A binder to this site on the sensory rhodopsin transducer from Eubacteriales had to meet a mixed surface, built mostly from loops, in which aromatic and proline rings lay among charged and hydrogen-bonding groups. The binders compared were variants of a nanobody (VHH). All structures were computed, and every effect on binding is a prediction drawn from them, not a measurement.

Target sequence: MELGKKTWVFADGDLPPQGQSEPLGHEALMVVNNCGEEAEITLDLLFEDKEPKEGIKITVPAKRVNCFRMDFPIGEEAYSIPKGQYAVILNSSVPVVAVFGRLDRRKDMAYYPVAGYGI

Starting nanobody: EVQLVESGGGLVQPGGSLTLSCAASGSSVSDFLLAWYRQAPGKKRELVAGINSDGGTRYMDSVKGRFTISRDNAKNSVYLQMNSLRAEDTAVYYCAAVETDDYYSTAYWGQGTLVTVSS

Predicted structure:
Amino acid sequence: MELGKKTWVFADGDLPPQGQSEPLGHEALMVVNNCGEEAEITLDLLFEDKEPKEGIKITVPAKRVNCFRMDFPIGEEAYSIPKGQYAVILNSSVPVVAVFGRLDRRKDMAYYPVAGYGI
Amino acid sequence: EVQLVESGGGLVQPGGSLTLSCAASGSSVSDFLLAWYRQAPGKKRELVAGINSDGGTRYMDSVKGRFTISRDNAKNSVYLQMNSLRAEDTAVYYCAAVETDDYYSTAYWGQGTLVTVSS
């Protein structure tokens, strides 16, 4: 029984400022690999007003979950996402389940979008 | 341009400690995200620890509680305190400084310092 999908899209990335109090604002991509082999993942980022950033490589070991903070450099090349709207296209070598969340601390507002998964 | 020079690598026994240092020159890195990466033979380079300009930190799971990243903007430097070292921590450690403007992410890399954990 296969758990997850090989392709995921998260359309609503927009890194918030950190704000004034803990927990600080951020975004996170969480990826579950319930397969028996390592997930080799490519992230492609699409932007509103500039060329895409393609080919960001991450991995998730077999039978593990990894959390990738989007407010820190991601992938082997240490790519840091610029301010502004972005979307994430995730392609994985094995089926995975992915969730994307945002904590926004501007003016005491907090938001935790939780993407469902499309099995 | 930013030049980064790592120091503090060497041979250490399991359970031992080392402090890695990275000095930046050419420009101030006070607004940059600073990070330590490592690359073991036959492995991909991976983020070990990062510290943003506001002091927020992130660690890979296997080093959390054992390693501490810190920065000293007056000395234009970043440090990695490595405690309770294990054989799997053996790698070349790289300092990185990451600058992001509205359009680009630019990462500057040091040449690396070797850490060997061996009895």
């Amino acid at each position: 029984m296969e758990l997850g999908k090989k392709t995921w899209v998260f359309a609503d990335g927009d890194l918030p400022p950190q704000g004034q109090s803990e927990p600080l604002g951020h975004e996170a991509l969480m990826v579950v690999n319930n397969c028996g082999e390592e997930a080799e993942i490519t992230l492609d980022l699409l932007f509103e007003d500039k060329e895409p950033k393609e080919g960001i490589k991450i991995t998730v070991p077999a039978k593990r979950v990894n959390c990738f903070r989007m407010d820190f450099p991601i992938g082997e090349e240490a790519y840091s996402i610029p301010k502004g709207q972005y979307a994430v296209i995730l392609n994985s070598s094995v089926p995975v389940v992915a969730v994307f969340g945002r904590l926004d601390r501007r003016k005491d507002m907090a938001y935790y979008p939780v993407a469902g998964y499309g099995i | 341009e930013v030049q980064l020079v790592e120091s503090g690598g060497g041979l250490v026994q399991p359970g031992g400690s080392l402090t890695l240092s990275c000095a930046a020159s050419g420009s101030s890195v006070s607004d940059f995200l600073l990070a330590w990466y490592r690359q073991a033979p036959g492995k991909k380079r991976e983020l070990v620890a990062g510290i943003n300009s506001d002091g927020g930190t992130r660690y890979m799971d296997s080093v959390k509680g054992r390693f501490t990243i810190s920065r000293d903007n007056a000395k234009n430097s970043v440090y990695l305190q490595m405690n309770s070292l294990r054989a799997e921590d053996t790698a070349v450690y790289y300092c990185a400084a990451v600058e992001t403007d509205d359009y680009y992410s630019t990462a500057y890399w040091g040449q690396g310092t070797l850490v060997t954990v061996s009895s």

Residues are numbered sequentially along each chain, not by an antibody scheme. Each step edited the nanobody and was compared with the parent sequence, meaning the best design up to that point.

Step 1 made the edit T100F in CDR3, where the threonine had hydrogen-bonded to target S80 and rested against target P82. Should T100F be adopted, the prediction ran, the target would be held more weakly. The variant could not be placed reliably on the target. A phenyl ring lacks the hydroxyl and may also have been too large.

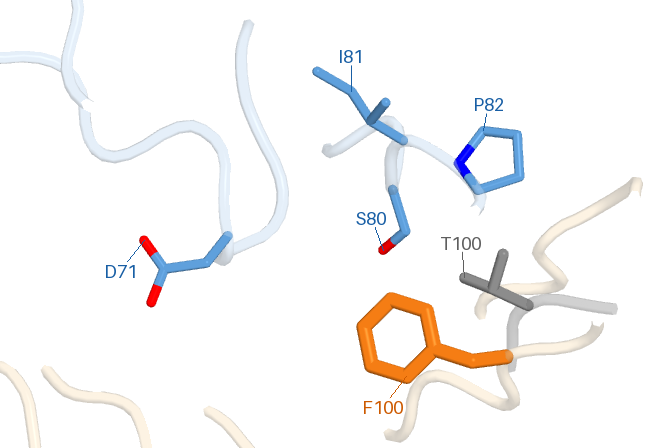
T100F near target D71, S80, I81 and P82, with the old side chain in gray, the new one in orange and target residues in blue. The close-ups each come from a single predicted structure, whose polar contacts are dashed; only those that persist from model to model count as bonds in the text.

Step 2 tested N52Y in CDR2, where the asparagine had only grazed target Q18 and F72. Under N52Y, predicted binding was worse. No dependable complex emerged, so crowding by the larger side chain remained a conjecture.

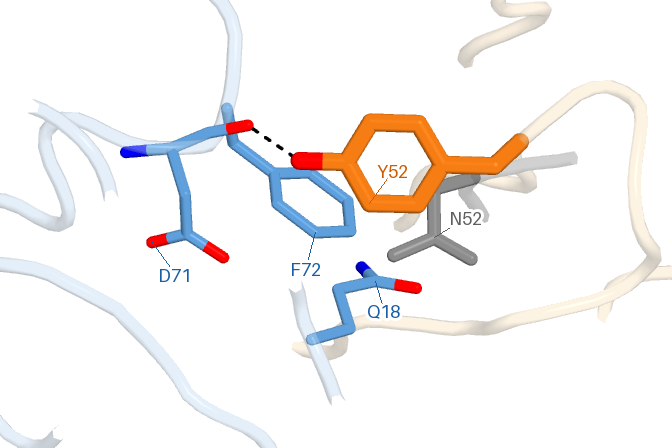
N52Y with target Q18, D71 and F72.

Step 3 combined G50F/D102M. Binder G50 had lain at the edge of target F72, and the backbone of binder D102 had hydrogen-bonded to target K50. Against the target, this variant was predicted to perform worse than the parent sequence. Its binding geometry was uncertain, and the effects of the two edits could not be separated.

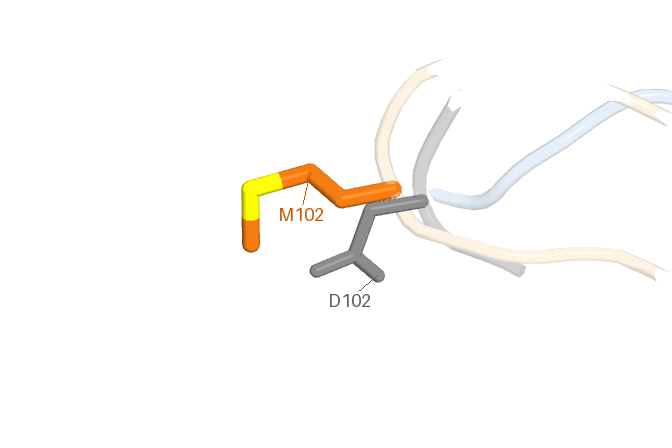
D102M, with no target residue close enough to be drawn.

Step 4 made G50H alone, replacing the same glycine beside target F72. Following G50H, modelled binding was greatly reduced. The complex was again poorly defined. One plausible reading was that position 50 left too little room for a ring.

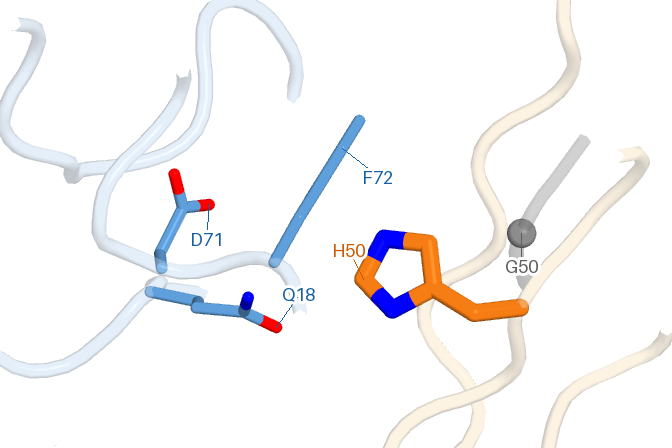
G50H with target Q18, D71 and F72.

Step 5 introduced N52T/R58L in CDR2. Binder N52 had brushed target Q18 and F72, while R58 had lain against target R69 and F72 and hydrogen-bonded to the backbone of target C67. After N52T/R58L, the computed affinity was higher, and this variant became the parent sequence. T52 hydrogen-bonded to Q18 and met F72, and L58 kept the R69 and F72 contacts without the backbone bond. Leucine may have preserved the nonpolar packing while removing a positive charge beside R69, although neither edit was tested alone.

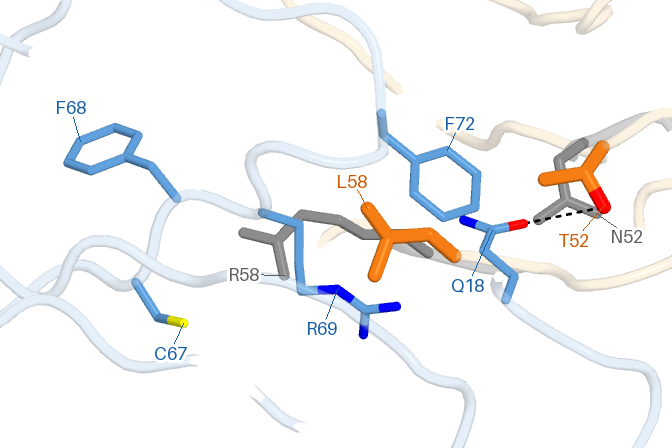
N52T/R58L with target Q18, C67, F68, R69 and F72.

Step 6 applied L58F/V98T to the leucine that met target R69 and F72 and the CDR3 valine that sat against target P73. For L58F/V98T, the model expected binding to fall sharply. It offered no trustworthy arrangement of the two chains. Extra bulk at 58, a hydroxyl beside the proline ring, or both could have been responsible.

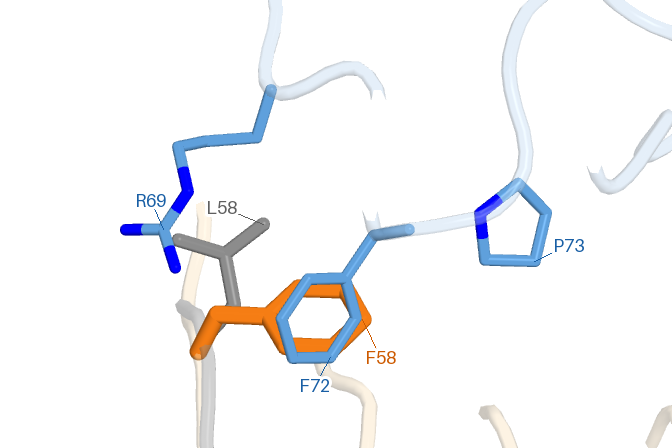
L58F, laid onto the earlier design's pose, with target R69, F72 and P73.

Step 7 made T52N/D54E. Binder T52 had hydrogen-bonded to target Q18 and contacted target F72, whereas D54 had scarcely reached target Q20. Should T52N/D54E be adopted, the target was expected to be held more tightly, and both edits were carried forward. The restored N52 also bonded to Q18, and E54 lightly touched that residue. The longer acidic side chain may have reached Q18 more easily, but these modest contact changes did not clearly explain the gain.

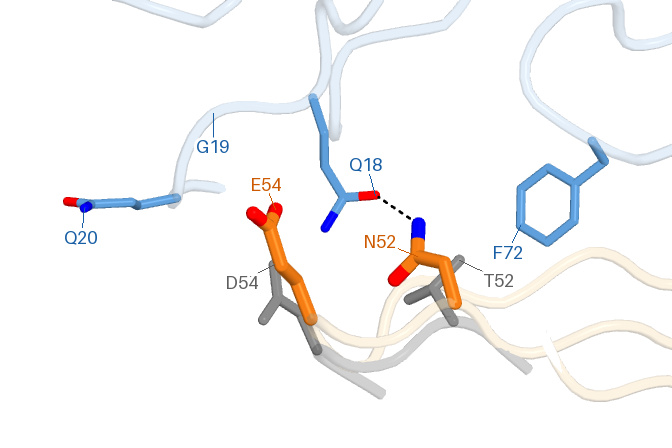
T52N/D54E with target Q18, G19, Q20 and F72.

Step 8 tested D101R/D102G in CDR3. Binder D101 had been in marginal contact with target P82, and D102 had made its backbone hydrogen bond to target K50. Under D101R/D102G, computed binding was worse. Neither new residue kept a stable contact with the target. Removing two negative charges and adding a positive one near K50 may have been unfavorable, and glycine may have loosened the loop.

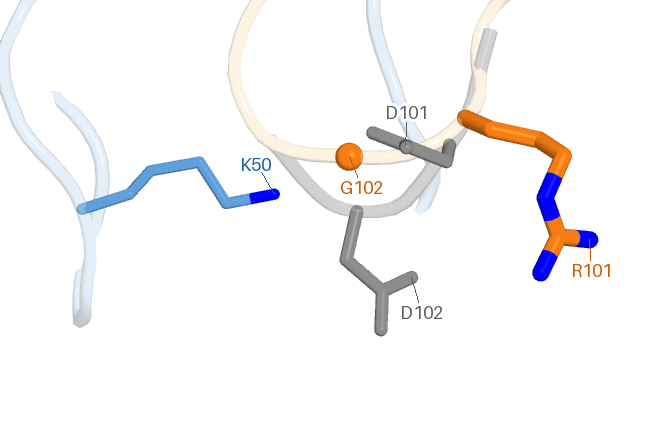
D101R/D102G with target K50.

Step 9 made L33T in CDR1, where the leucine had rested on target F72 and P73. The L33T variant was predicted to perform better than the parent sequence, and replaced it. T33 retained both contacts, and binder E54 now lay against target Q18. The smaller side chain may have let the neighboring CDR2 settle closer to the target.

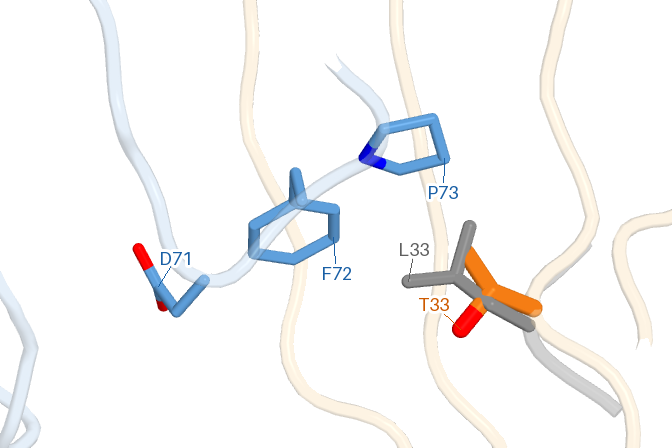
L33T with target D71, F72 and P73.

Step 10 combined G56L/D102M. Binder G56 had skimmed target Q18, L24 and F72, and the D102 backbone had bonded to target K50. Following G56L/D102M, predicted binding was reduced. L56 pressed against L24 and F72, but binder T33 lost F72, and M102 kept only faint contact with target K50 and P82. The new packing may simply have displaced existing packing, with the lost hydrogen bond as a further possible cost.

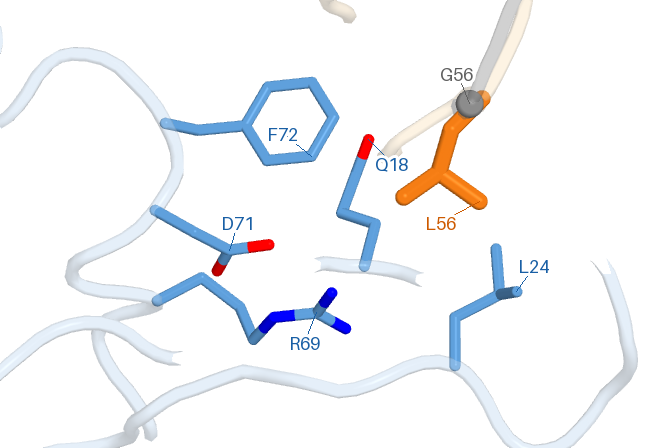
G56L with target Q18, L24, R69, D71 and F72.

Step 11 introduced S105I in CDR3. The serine had fitted against target Y79 and S80 and hydrogen-bonded to the S80 backbone. After S105I, the predicted affinity was much lower. I105 contacted only S80, and binder E54 lost its hydrogen bond and packing with target Q18, although binder N52 gained packing there. Isoleucine has no hydroxyl to offer a backbone, and its branched bulk probably fitted poorly.

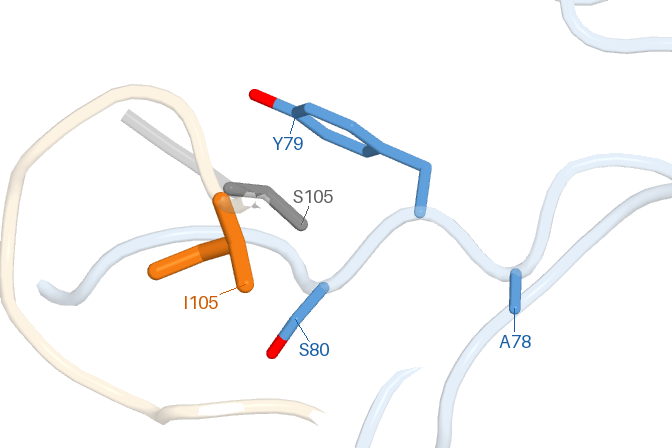
S105I with target A78, Y79 and S80.

Step 12 made D102S alone, at the residue whose backbone had bonded to target K50. For D102S, the model expected binding to fall. S102 merely grazed target P82, the K50 bond was gone, and binder E54 again lost its hold on target Q18. Because the K50 bond came from the main chain, the aspartate probably acted indirectly, by shaping the loop or through attraction to the lysine.

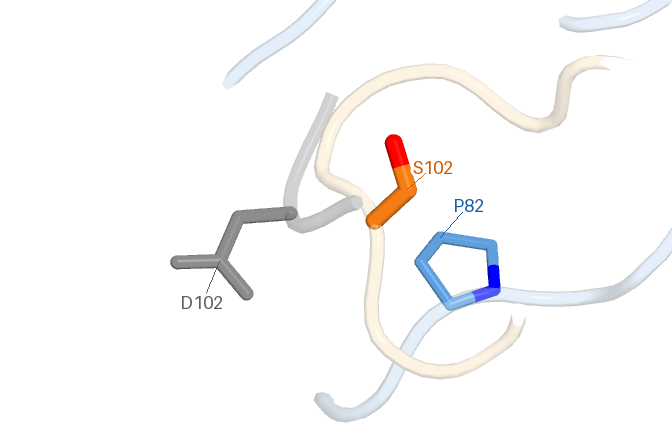
D102S with target P82.

Step 13 tested T57F/S105M. Binder T57 had made slight contact with target F72, and S105 had engaged target Y79 and S80, including the backbone of the latter. Should T57F/S105M be adopted, the model indicated, the target would be held far more weakly. F57 reached target E22, but M105 had no lasting contact, and packing on target Q18 passed from binder E54, which also lost its hydrogen bond, to N52. The result agreed with a need for serine at 105, though F57 may have contributed.

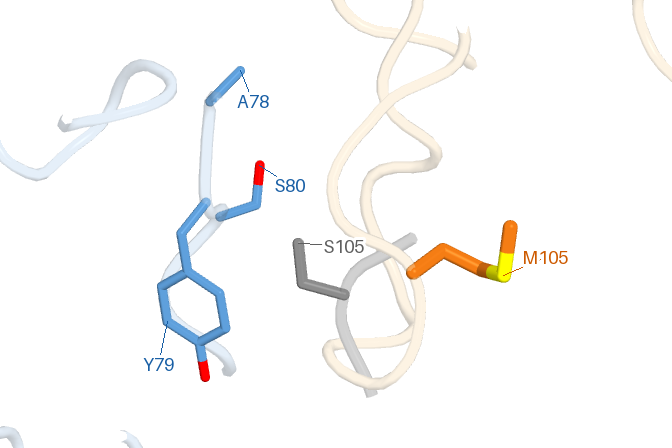
S105M with target A78, Y79 and S80.

Step 14 applied V98Q/D102E to the valine against target P73 and the aspartate whose backbone bonded to target K50. Under V98Q/D102E, modelled binding was far worse. Both contacts survived, and Q98 added a hydrogen bond to the backbone of target A78, while binder E54 lost its bond to target Q18. The contacts did not account for so large a decline, although burying a polar amide beside P73 may have been costly.

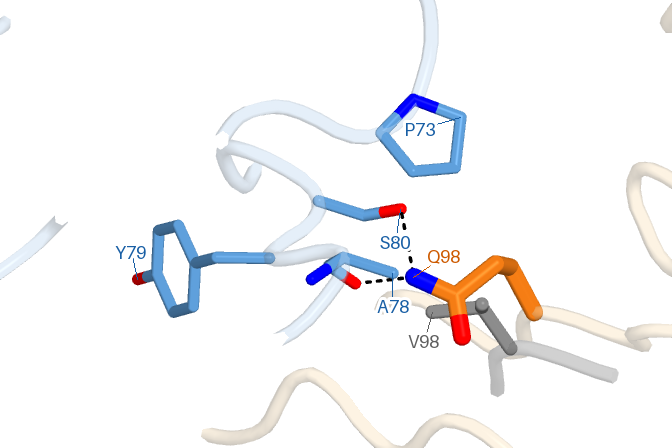
V98Q with target P73, A78, Y79 and S80.

Step 15 combined N52Y/L58I. Binder N52 had hydrogen-bonded to target Q18 and leaned on target F72, and L58 had covered target R69 and F72. Against the target, this variant was computed to perform far worse than the parent sequence. Y52 contacted target Q18, D71 and F72 and hydrogen-bonded to both the side chain and backbone of D71. I58 kept the leucine's partners, and binder T100 gained a bond to target S80, but binder E54 lost Q18. The added contacts may have come with strain, consistent with the decline for N52Y alone in step 2.

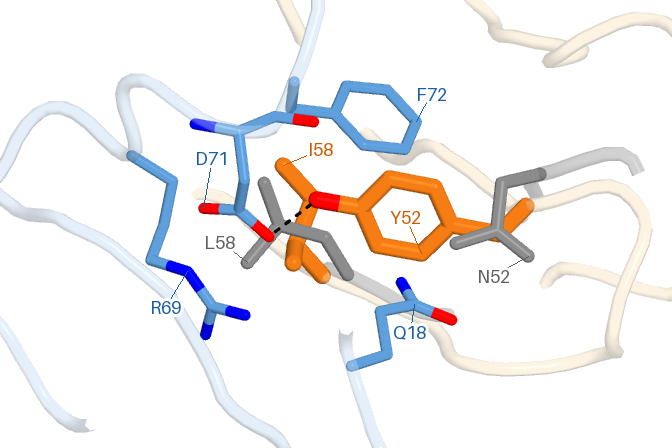
N52Y/L58I with target Q18, R69, D71 and F72.

Step 16 made G50Y/L58I, changing the glycine that bordered target F72 and the leucine against target R69 and F72. Following G50Y/L58I, expected binding was strongly reduced. The variant had no well-defined placement, like the others with a ring at position 50. Crowding there was the likely cause, but L58I, shared with step 15, could not be excluded.

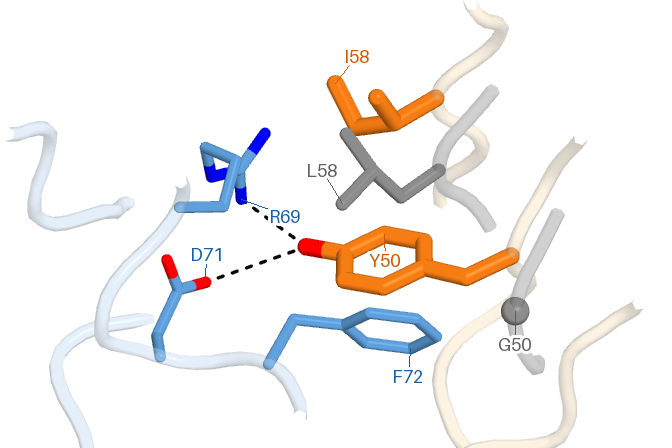
G50Y/L58I with target R69, D71 and F72.

Step 17 introduced G56L/L58G. Binder G56 had been loosely adjacent to target Q18, L24 and F72, and L58 had lain on target R69 and F72. After G56L/L58G, the computed affinity was much lower. L56 made firm contact with the glycine's former neighbors, while G58 hardly reached F72. Binder T33 lost F72, and Q18 lost its hydrogen bond to N52 and its packing with E54. Leucine at 56 apparently could not stand in for leucine at 58.

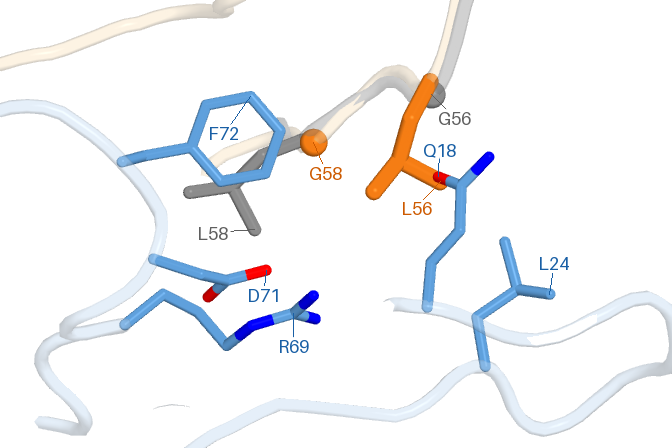
G56L/L58G with target Q18, L24, R69, D71 and F72.

Step 18 tested N52D/S105G. Binder N52 had bonded to target Q18 and met target F72, and S105 had lain against target Y79 and S80 and bonded to the S80 backbone. For N52D/S105G, the model expected binding to fall steeply. D52 only brushed its partners, binder E54 lost Q18, and G105 made just a backbone-to-backbone hydrogen bond with S80. A new bond from binder Y37 to the backbone of target G75 and packing of binder V98 on S80 did not compensate. A second carboxylate near E54 may have disturbed the Q18 contacts, and glycine gave up the serine's packing, but the two effects were not separable.

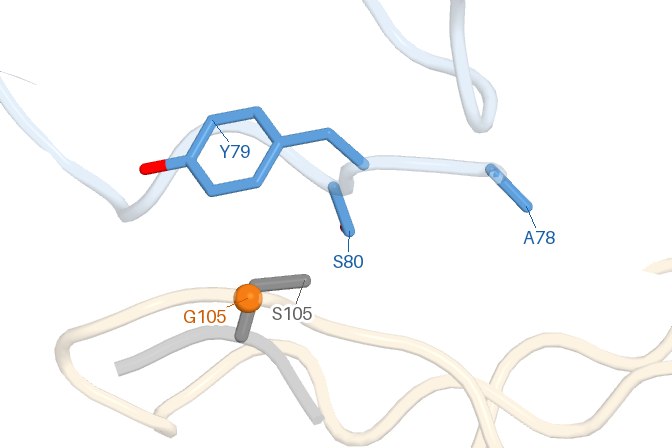
S105G with target A78, Y79 and S80.

The best design overall was that of step 9, which differed from the start by L33T/D54E/R58L. It was predicted to bind far better than the starting nanobody, and its interface was modelled with confidence.

Final nanobody: EVQLVESGGGLVQPGGSLTLSCAASGSSVSDFTLAWYRQAPGKKRELVAGINSEGGTLYMDSVKGRFTISRDNAKNSVYLQMNSLRAEDTAVYYCAAVETDDYYSTAYWGQGTLVTVSS

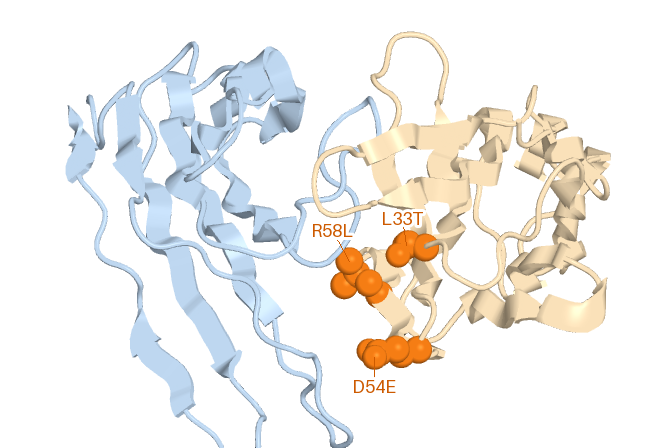
The whole final complex, with the target in pale blue, the binder in pale orange and the side chains that differ from the start (L33T/D54E/R58L) as orange spheres.

Taken together, the predictions favored compact side chains around target F72 and P73: threonine at binder position 33, valine at 98 and leucine at 58, the last also meeting target R69. Beside this patch they favored N52 and E54 as hydrogen-bonding partners for target Q18. Of the retained edits, only L33T was tested in isolation. In CDR3 they favored small hydroxyl-bearing residues, S105 against target Y79 and S80 and T100 against target S80 and P82, together with D102 and the aromatic Y103 at target K50. The framework, which was never varied, completed the interface: Y37 and W109 met target A78, K44 formed a salt bridge with target E76, and R45 bonded to the E76 backbone.

The predictions disfavored rings at binder positions 50, 52 and 100, and every variant that replaced D102 or S105. Variants with leucine at 56, a polar residue at 98 or a substitute for L58 also fared poorly, though always with a second edit present. Added contacts were an unreliable guide, since larger side chains often gained them while the existing contacts with target Q18 or F72 gave way.